Researcher: The target is a phosphotyrosine protein phosphatase I domain-containing protein from unclassified Deltaproteobacteria: MKKVIFLCLGNSCRSQMAEAFAKMYGKGIIEAYSAGARPAGYVHSHTVTVMNEVGVNLGGHTSKPIDRNFLEQMDWVVTMTRESRAVVSSLPSHIHCVHWDVDDPVFVFGKEERVLQAFRLTRDHIKKKVLALIEDIKQRD

The starting minibinder has 67 residues: NPDSDAELSRKLMAWVRRNLHGRPISIVIKEFLGKQFGLDPEDEDNEERKKRIFRRLMRLYYEALAQ

Predicted complex (target, then binder):
Amino acid sequence: MKKVIFLCLGNSCRSQMAEAFAKMYGKGIIEAYSAGARPAGYVHSHTVTVMNEVGVNLGGHTSKPIDRNFLEQMDWVVTMTRESRAVVSSLPSHIHCVHWDVDDPVFVFGKEERVLQAFRLTRDHIKKKVLALIEDIKQRD
Amino acid sequence: NPDSDAELSRKLMAWVRRNLHGRPISIVIKEFLGKQFGLDPEDEDNEERKKRIFRRLMRLYYEALAQ
């Protein structure tokens, strides 16, 4: 199995979604993890809500900081935030480093319905990215 | 609003202490933004200005925590 870590800023939304989808759709292929460059200390309530809508339970998920030694044990490092650029650029060359251009819905303003819809769009975008990553990993085998 | 980063940070941290109550920090900071800058977090007006201010406030919050 390949060890894959997903990095975003807060580890409260984007990387939590990616970890959960990788665990679900990459079972037997991926060992999935996540961390944040500036961890929020919680998983965002809207993240939990929109993932529940598609049957994905985030029970036991935590917001946690990047651990450099743990990153060095990964086969793949997927980042969605420029704040992790320095630590990622210093990793050994055998680690596959990938950047996903996925907006952080925490920055969206508006009534709760609009904000929640931004979380749903982010969820659906990350699902597509994760499914594509799983296929890429399978083809390299 | 012409507050320096130091003045704004003190106001922000005082607000957070009074208003956090186990809620997501991003929501509490958006409320502060609304009160401090007169920009309604729930409407869609001034979205780019609100994002710039929110980014600044989040930075000040995490810098204050690191002290």

Where do they meet?

Modeller: Mostly at target loops, around Arg38 to His46 and Val106 to Arg114. The binder presents helices 2 and 3 and neighbouring loops. All structures and outcomes here are computed, not measured. From here on, residues are the binder's unless called the target's.

Researcher: Loop residue Pro24 rests against target Tyr42. Does Pro24Asp strengthen binding?

Modeller: Yes, stronger binding is predicted, and this becomes the working design. Asp24 keeps that contact, touches target His44 and hydrogen-bonds to target Ser45, including its backbone. Ser26 also bonds to target His44. A carboxylate probably suits the start of this target helix.

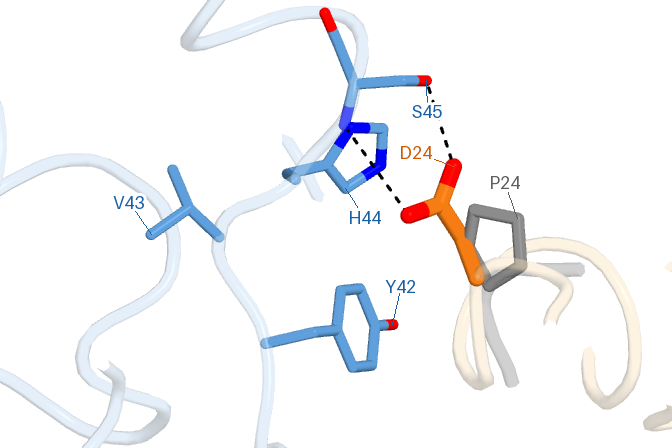
Pro24Asp beside target Tyr42, His44 and Ser45, with the old side chain gray, the new orange and the target blue. Dashes in these pictures mark polar contacts in a single prediction; the description keeps to bonds found in a majority of the models.

Researcher: Lys30, in helix 2, lies against target Phe109 and hydrogen-bonds to the target backbone at Val106 and Val108. Loop residue Glu42 pairs backbones with target Lys111. True or false: Asp24Ile/Lys30Leu/Glu42Asp weakens binding.

Modeller: True, predicted binding is far weaker. No reliable pose emerges, but neither Ile24 nor Leu30 can make side-chain hydrogen bonds, a plausible cause.

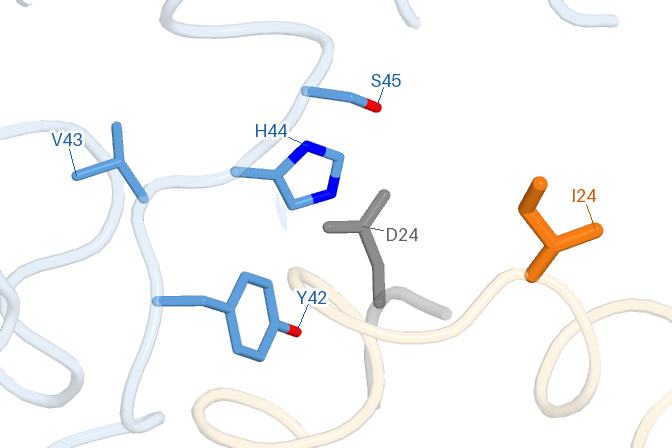
Asp24Ile, laid onto the earlier pose, beside target Tyr42, His44 and Ser45.

Researcher: Loop residue Glu44 forms a salt bridge with target Arg114, and Lys50, in helix 3, touches target Phe109. Is Lys30Arg/Glu44Arg/Lys50Met stronger or weaker than the working design?

Modeller: Much weaker, as modelled. The binder shifts, Arg30 bonds to the target's Gly110 backbone instead, and Met50 keeps its contact. Arg44 loses the bridge, and charge repulsion may contribute.

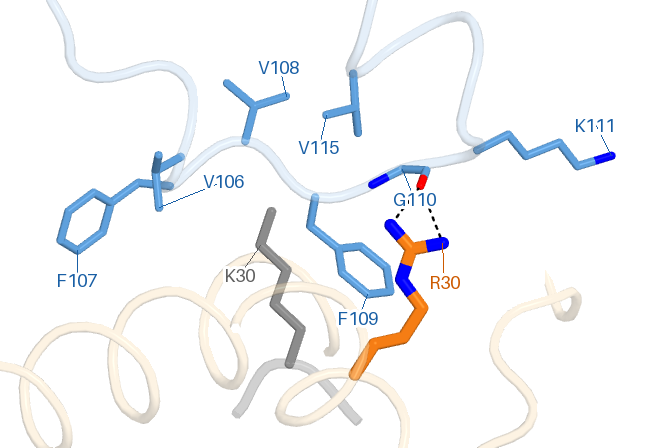
Lys30Arg beside target Val106 to Lys111.

Researcher: Phe54, in helix 3, nestles against target Val106, Phe107 and Phe109. Does Phe54Ile bind more tightly?

Modeller: No, predicted binding falls sharply, with no dependable pose. Isoleucine branches next to the backbone, which may suit this helix and its packing poorly.

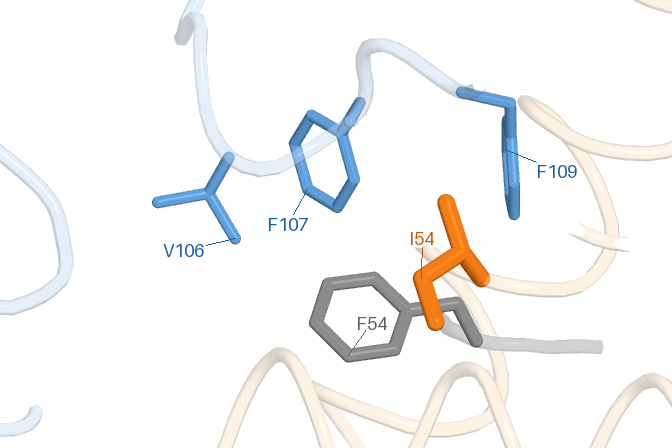
Phe54Ile beside target Val106, Phe107 and Phe109.

Researcher: Loop residue Pro41 touches target Phe109 and pairs backbones with target Gly110. Does Pro41Ala bring stronger binding?

Modeller: No, computed binding weakens. Both contacts survive, so they don't explain it; proline's stiffness may help shape the loop.

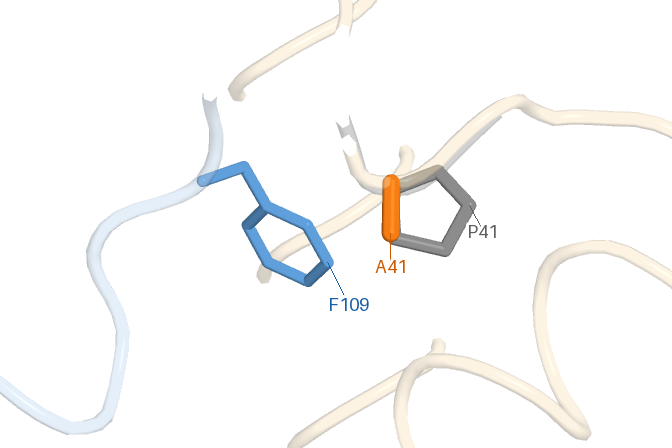
Pro41Ala beside target Phe109.

Researcher: Asp43, in that loop, grazes target Phe109 and Gly110. True or false: Asp24Asn/Lys30Val/Asp43Asn, which also replaces two hydrogen-bonding residues, weakens binding.

Modeller: True, by a large predicted margin. Asn24 bonds to target His44 and Ser45, but Val30 cannot bond to the target backbone, Asn43 has no lasting contact and the binder moves. Losing the charge at 24 or the bonds at 30 could be responsible.

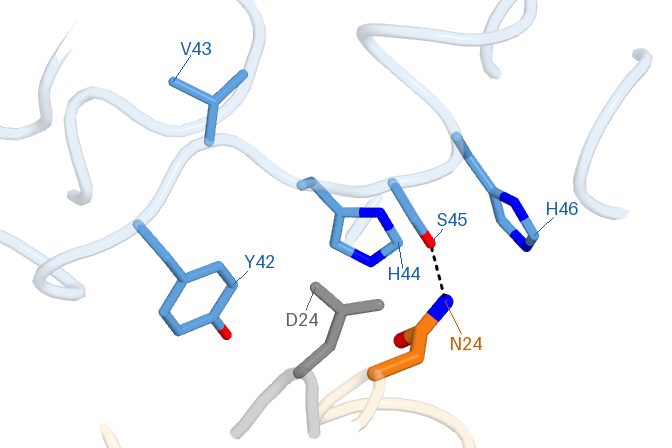
Asp24Asn beside target Tyr42 to His46.

Researcher: Glu42Ala changes the backbone partner of target Lys111. Stronger or weaker?

Modeller: Neither; predicted binding is about equal, so Glu42 stays. The backbone bond persists, suggesting the side chain matters little.

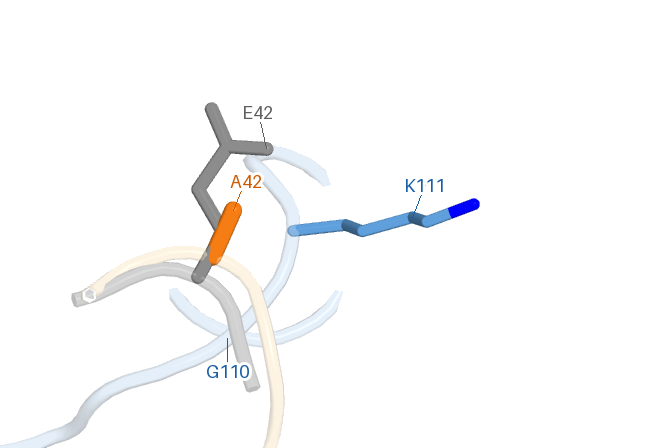
Glu42Ala beside target Gly110 and Lys111.

Researcher: Glu47, in helix 3, joins Glu44 in bridging to target Arg114, while Phe54 meets the target's hydrophobic loop. Does Glu44Trp/Glu47Leu/Phe54Tyr bind more tightly?

Modeller: No, modelled binding is weaker. In a shifted pose, Trp44 touches target Lys111, Leu47 touches target Phe109 and Tyr54 bonds to the target's Val106 backbone. These apparently fail to replace both salt bridges and Lys30's original bonds.

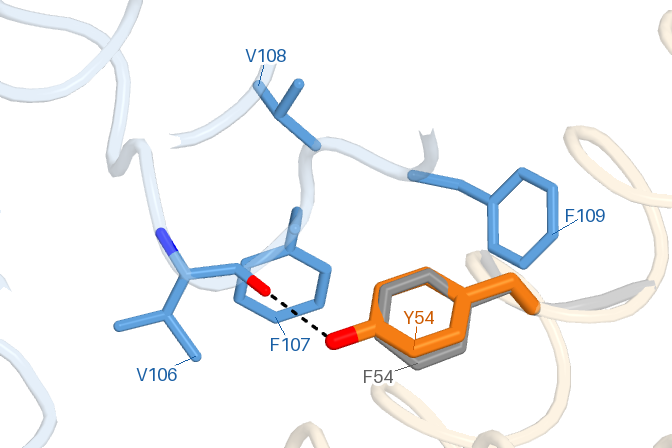
Phe54Tyr beside target Val106 to Phe109, with the old binder laid onto the new pose.

Researcher: Ile25, in helix 2, holds target Tyr42 through packing and a backbone hydrogen bond. Does Ile25Met/Lys30Val/Lys50Gln, also replacing two lysines against target Phe109, strengthen binding?

Modeller: No, it is predicted to weaken. Met25 and Gln50 preserve their contacts, but Val30 only packs, and Leu33 and Pro41 leave target Phe109 as the binder shifts. Losing Lys30's bonds is again a suspect.

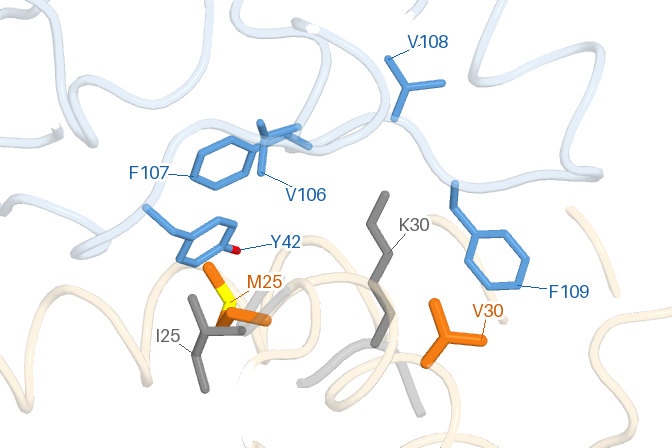
Lys30Val and Ile25Met beside target Tyr42 and Val106 to Phe109.

Researcher: True or false: Pro41Val/Glu42Asp/Glu44Asp, in the loop contacting target Phe109 to Lys111 and Arg114, makes a weaker binder.

Modeller: True, according to the prediction. The contacts all remain and offer no explanation, though losing proline may again loosen the loop.

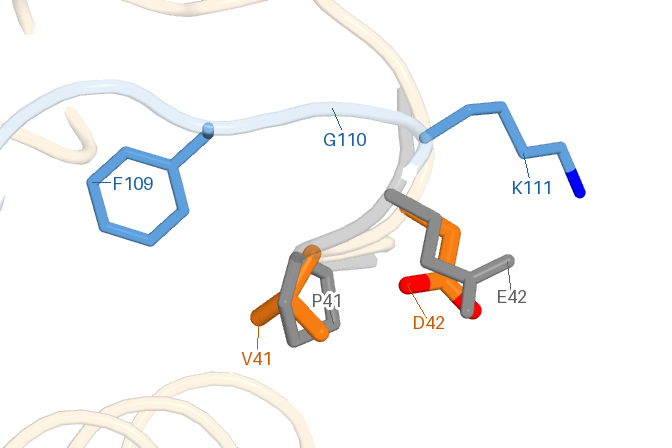
Pro41Val and Glu42Asp beside target Phe109, Gly110 and Lys111.

Researcher: Ser26, in helix 2, hydrogen-bonds to target His44. Which describes Ser26Asp, stronger or weaker?

Modeller: A stronger predicted binder, and the new working design. Asp26 keeps the bond and reaches target Val106. Its carboxylate may be a better partner for the histidine.

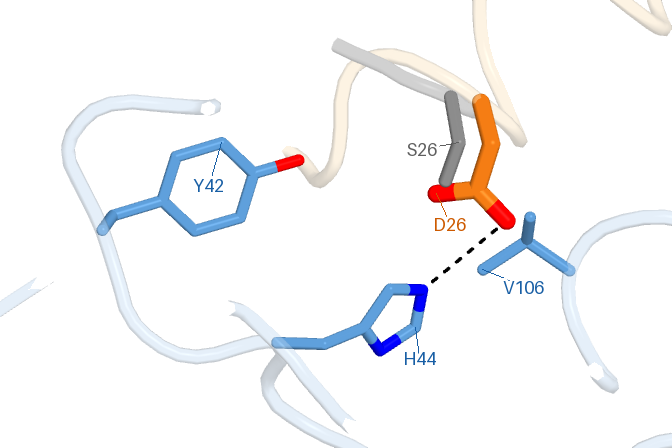
Ser26Asp beside target Tyr42, His44 and Val106.

Researcher: Asp43 only brushes target Phe109 and Gly110. Does Asp43Met bind more tightly?

Modeller: No, computed binding is essentially unchanged, and the working design stands. Met43 stays peripheral, which probably explains this, although Glu42 loses its backbone bond.

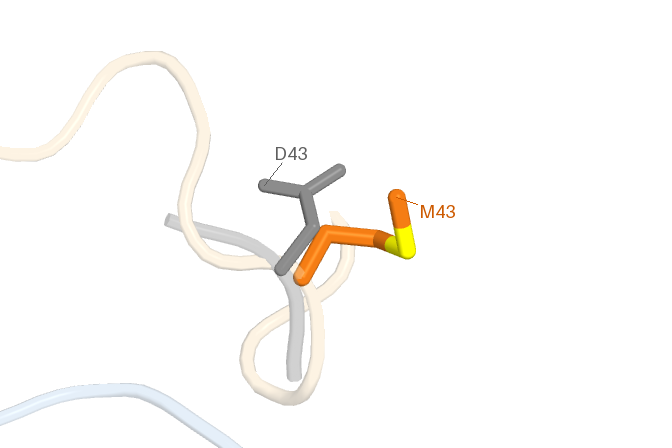
Asp43Met, with no target residue near enough to draw.

Researcher: Trp15, in helix 1, has no lasting target contact, whereas Phe54 meets target Val106, Phe107 and Phe109. Does Trp15Phe/Asp43Met/Phe54Leu bring stronger binding?

Modeller: Yes, predicted binding strengthens, and all three enter the working design. Leu54 retains both target phenylalanines, Lys51 gains target Phe107, Phe15 stays off the interface and Met43 remains marginal. Leucine, branching further out than isoleucine, may fit better, but its contribution isn't isolated.

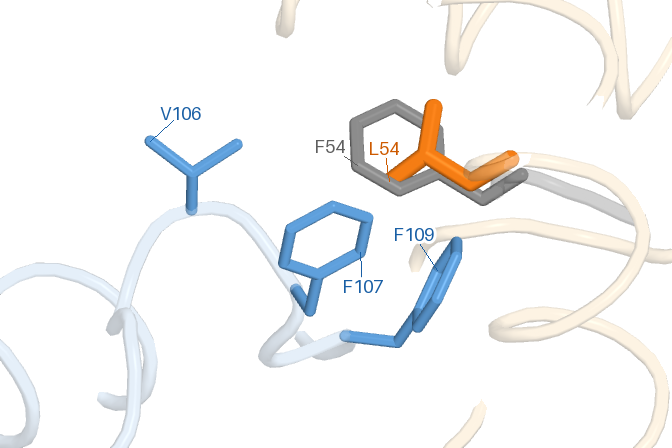
Phe54Leu beside target Val106, Phe107 and Phe109.

Researcher: Pro2 lies in a loop off the interface, Asp26 bonds to target His44, and Lys51, in helix 3, touches target Phe107. True or false: Pro2Glu/Asp26Ser/Lys51Gln weakens binding.

Modeller: True, modelled binding drops steeply. Glu2 stays unengaged and Gln51 bonds to the target's Phe107 backbone, but Ser26 scarcely reaches target His44 and Ile25 loses target Tyr42. Loosening that patch probably outweighs the new bond.

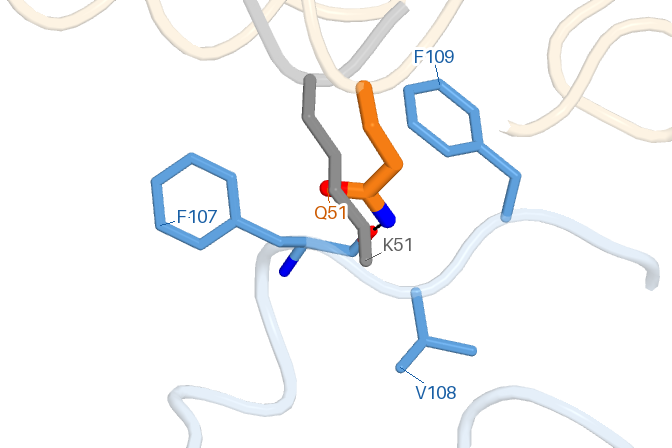
Lys51Gln beside target Phe107, Val108 and Phe109.

Researcher: Asp24 touches target Tyr42 and His44 and bonds to target Ser45. Is Asp24Tyr stronger or weaker?

Modeller: Far weaker, by prediction. Tyr24 leans on target Tyr42 and Ser45 without hydrogen bonds, suggesting that bulk cannot replace the small carboxylate.

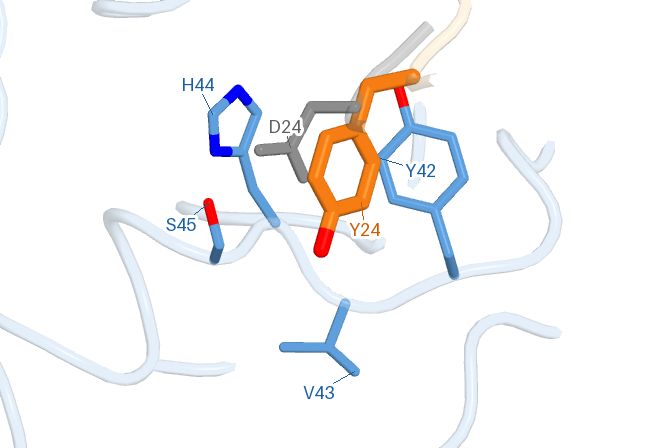
Asp24Tyr beside target Tyr42, His44 and Ser45.

Researcher: Pro2 has no regular partner on the target. Does Pro2Asn bind more tightly?

Modeller: No, predicted binding hardly changes, so Pro2 stays. Asn2 is equally unengaged, which likely explains it.

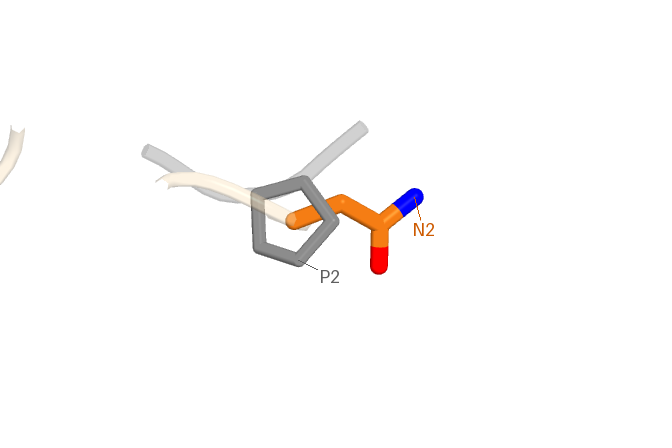
Pro2Asn, with no target residue near enough to draw.

Researcher: Leu33, in helix 2, and Pro41 both touch target Phe109; Arg59, in helix 3, grazes target Arg38. Does Leu33Tyr/Pro41Val/Arg59Lys strengthen binding?

Modeller: No, expected binding is much weaker. There is no trustworthy pose to explain it, though tyrosine might crowd target Phe109 while valine relaxes the loop.

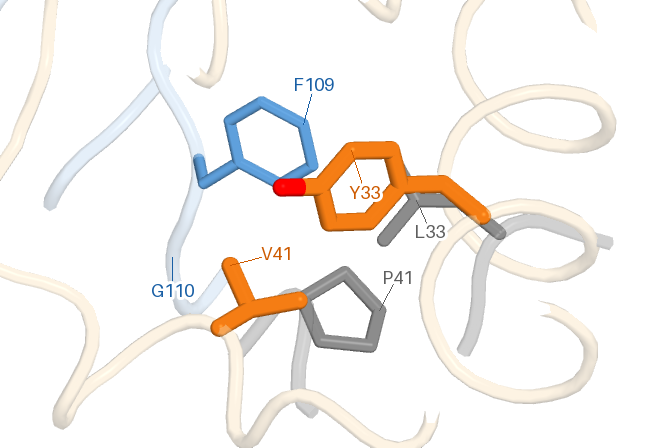
Pro41Val and Leu33Tyr beside target Phe109 and Gly110.

Researcher: Which design is best overall?

Modeller: Trp15Phe/Pro24Asp/Ser26Asp/Asp43Met/Phe54Leu, with a confidently modelled interface and far stronger predicted binding than the start: NPDSDAELSRKLMAFVRRNLHGRDIDIVIKEFLGKQFGLDPEMEDNEERKKRILRRLMRLYYEALAQ

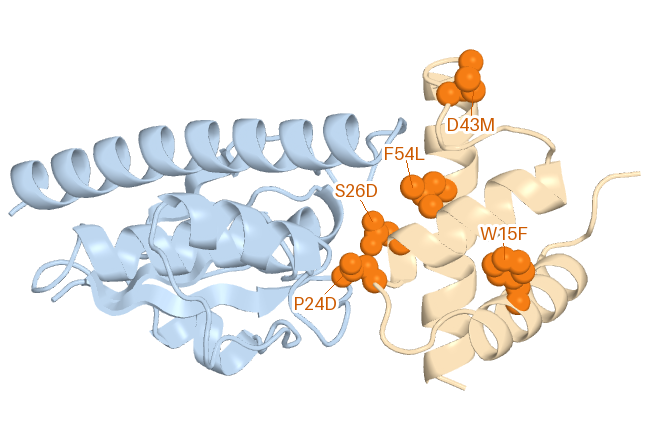
The final complex, with the target pale blue, the binder pale orange and mutated side chains as orange spheres.

Researcher: What does this target want from a binder?

Modeller: The predictions favor aspartates at 24 and 26, facing target Ser45 and His44, with Ile25 against target Tyr42. Around target Phe107 and Phe109, they favor packing from Leu33, Pro41 and leucine or phenylalanine at 54. They also appear to favor Lys30 for bonding to the target backbone, and acids at 44 and 47 for target Arg114, although those positions and 33 change only in combinations. Positions 2, 42 and 43 tolerate the single mutations tried.

They argue against tyrosine at 24, isoleucine at 54 and replacing Pro41, and less certainly against replacing Lys30 or giving up the salt bridges.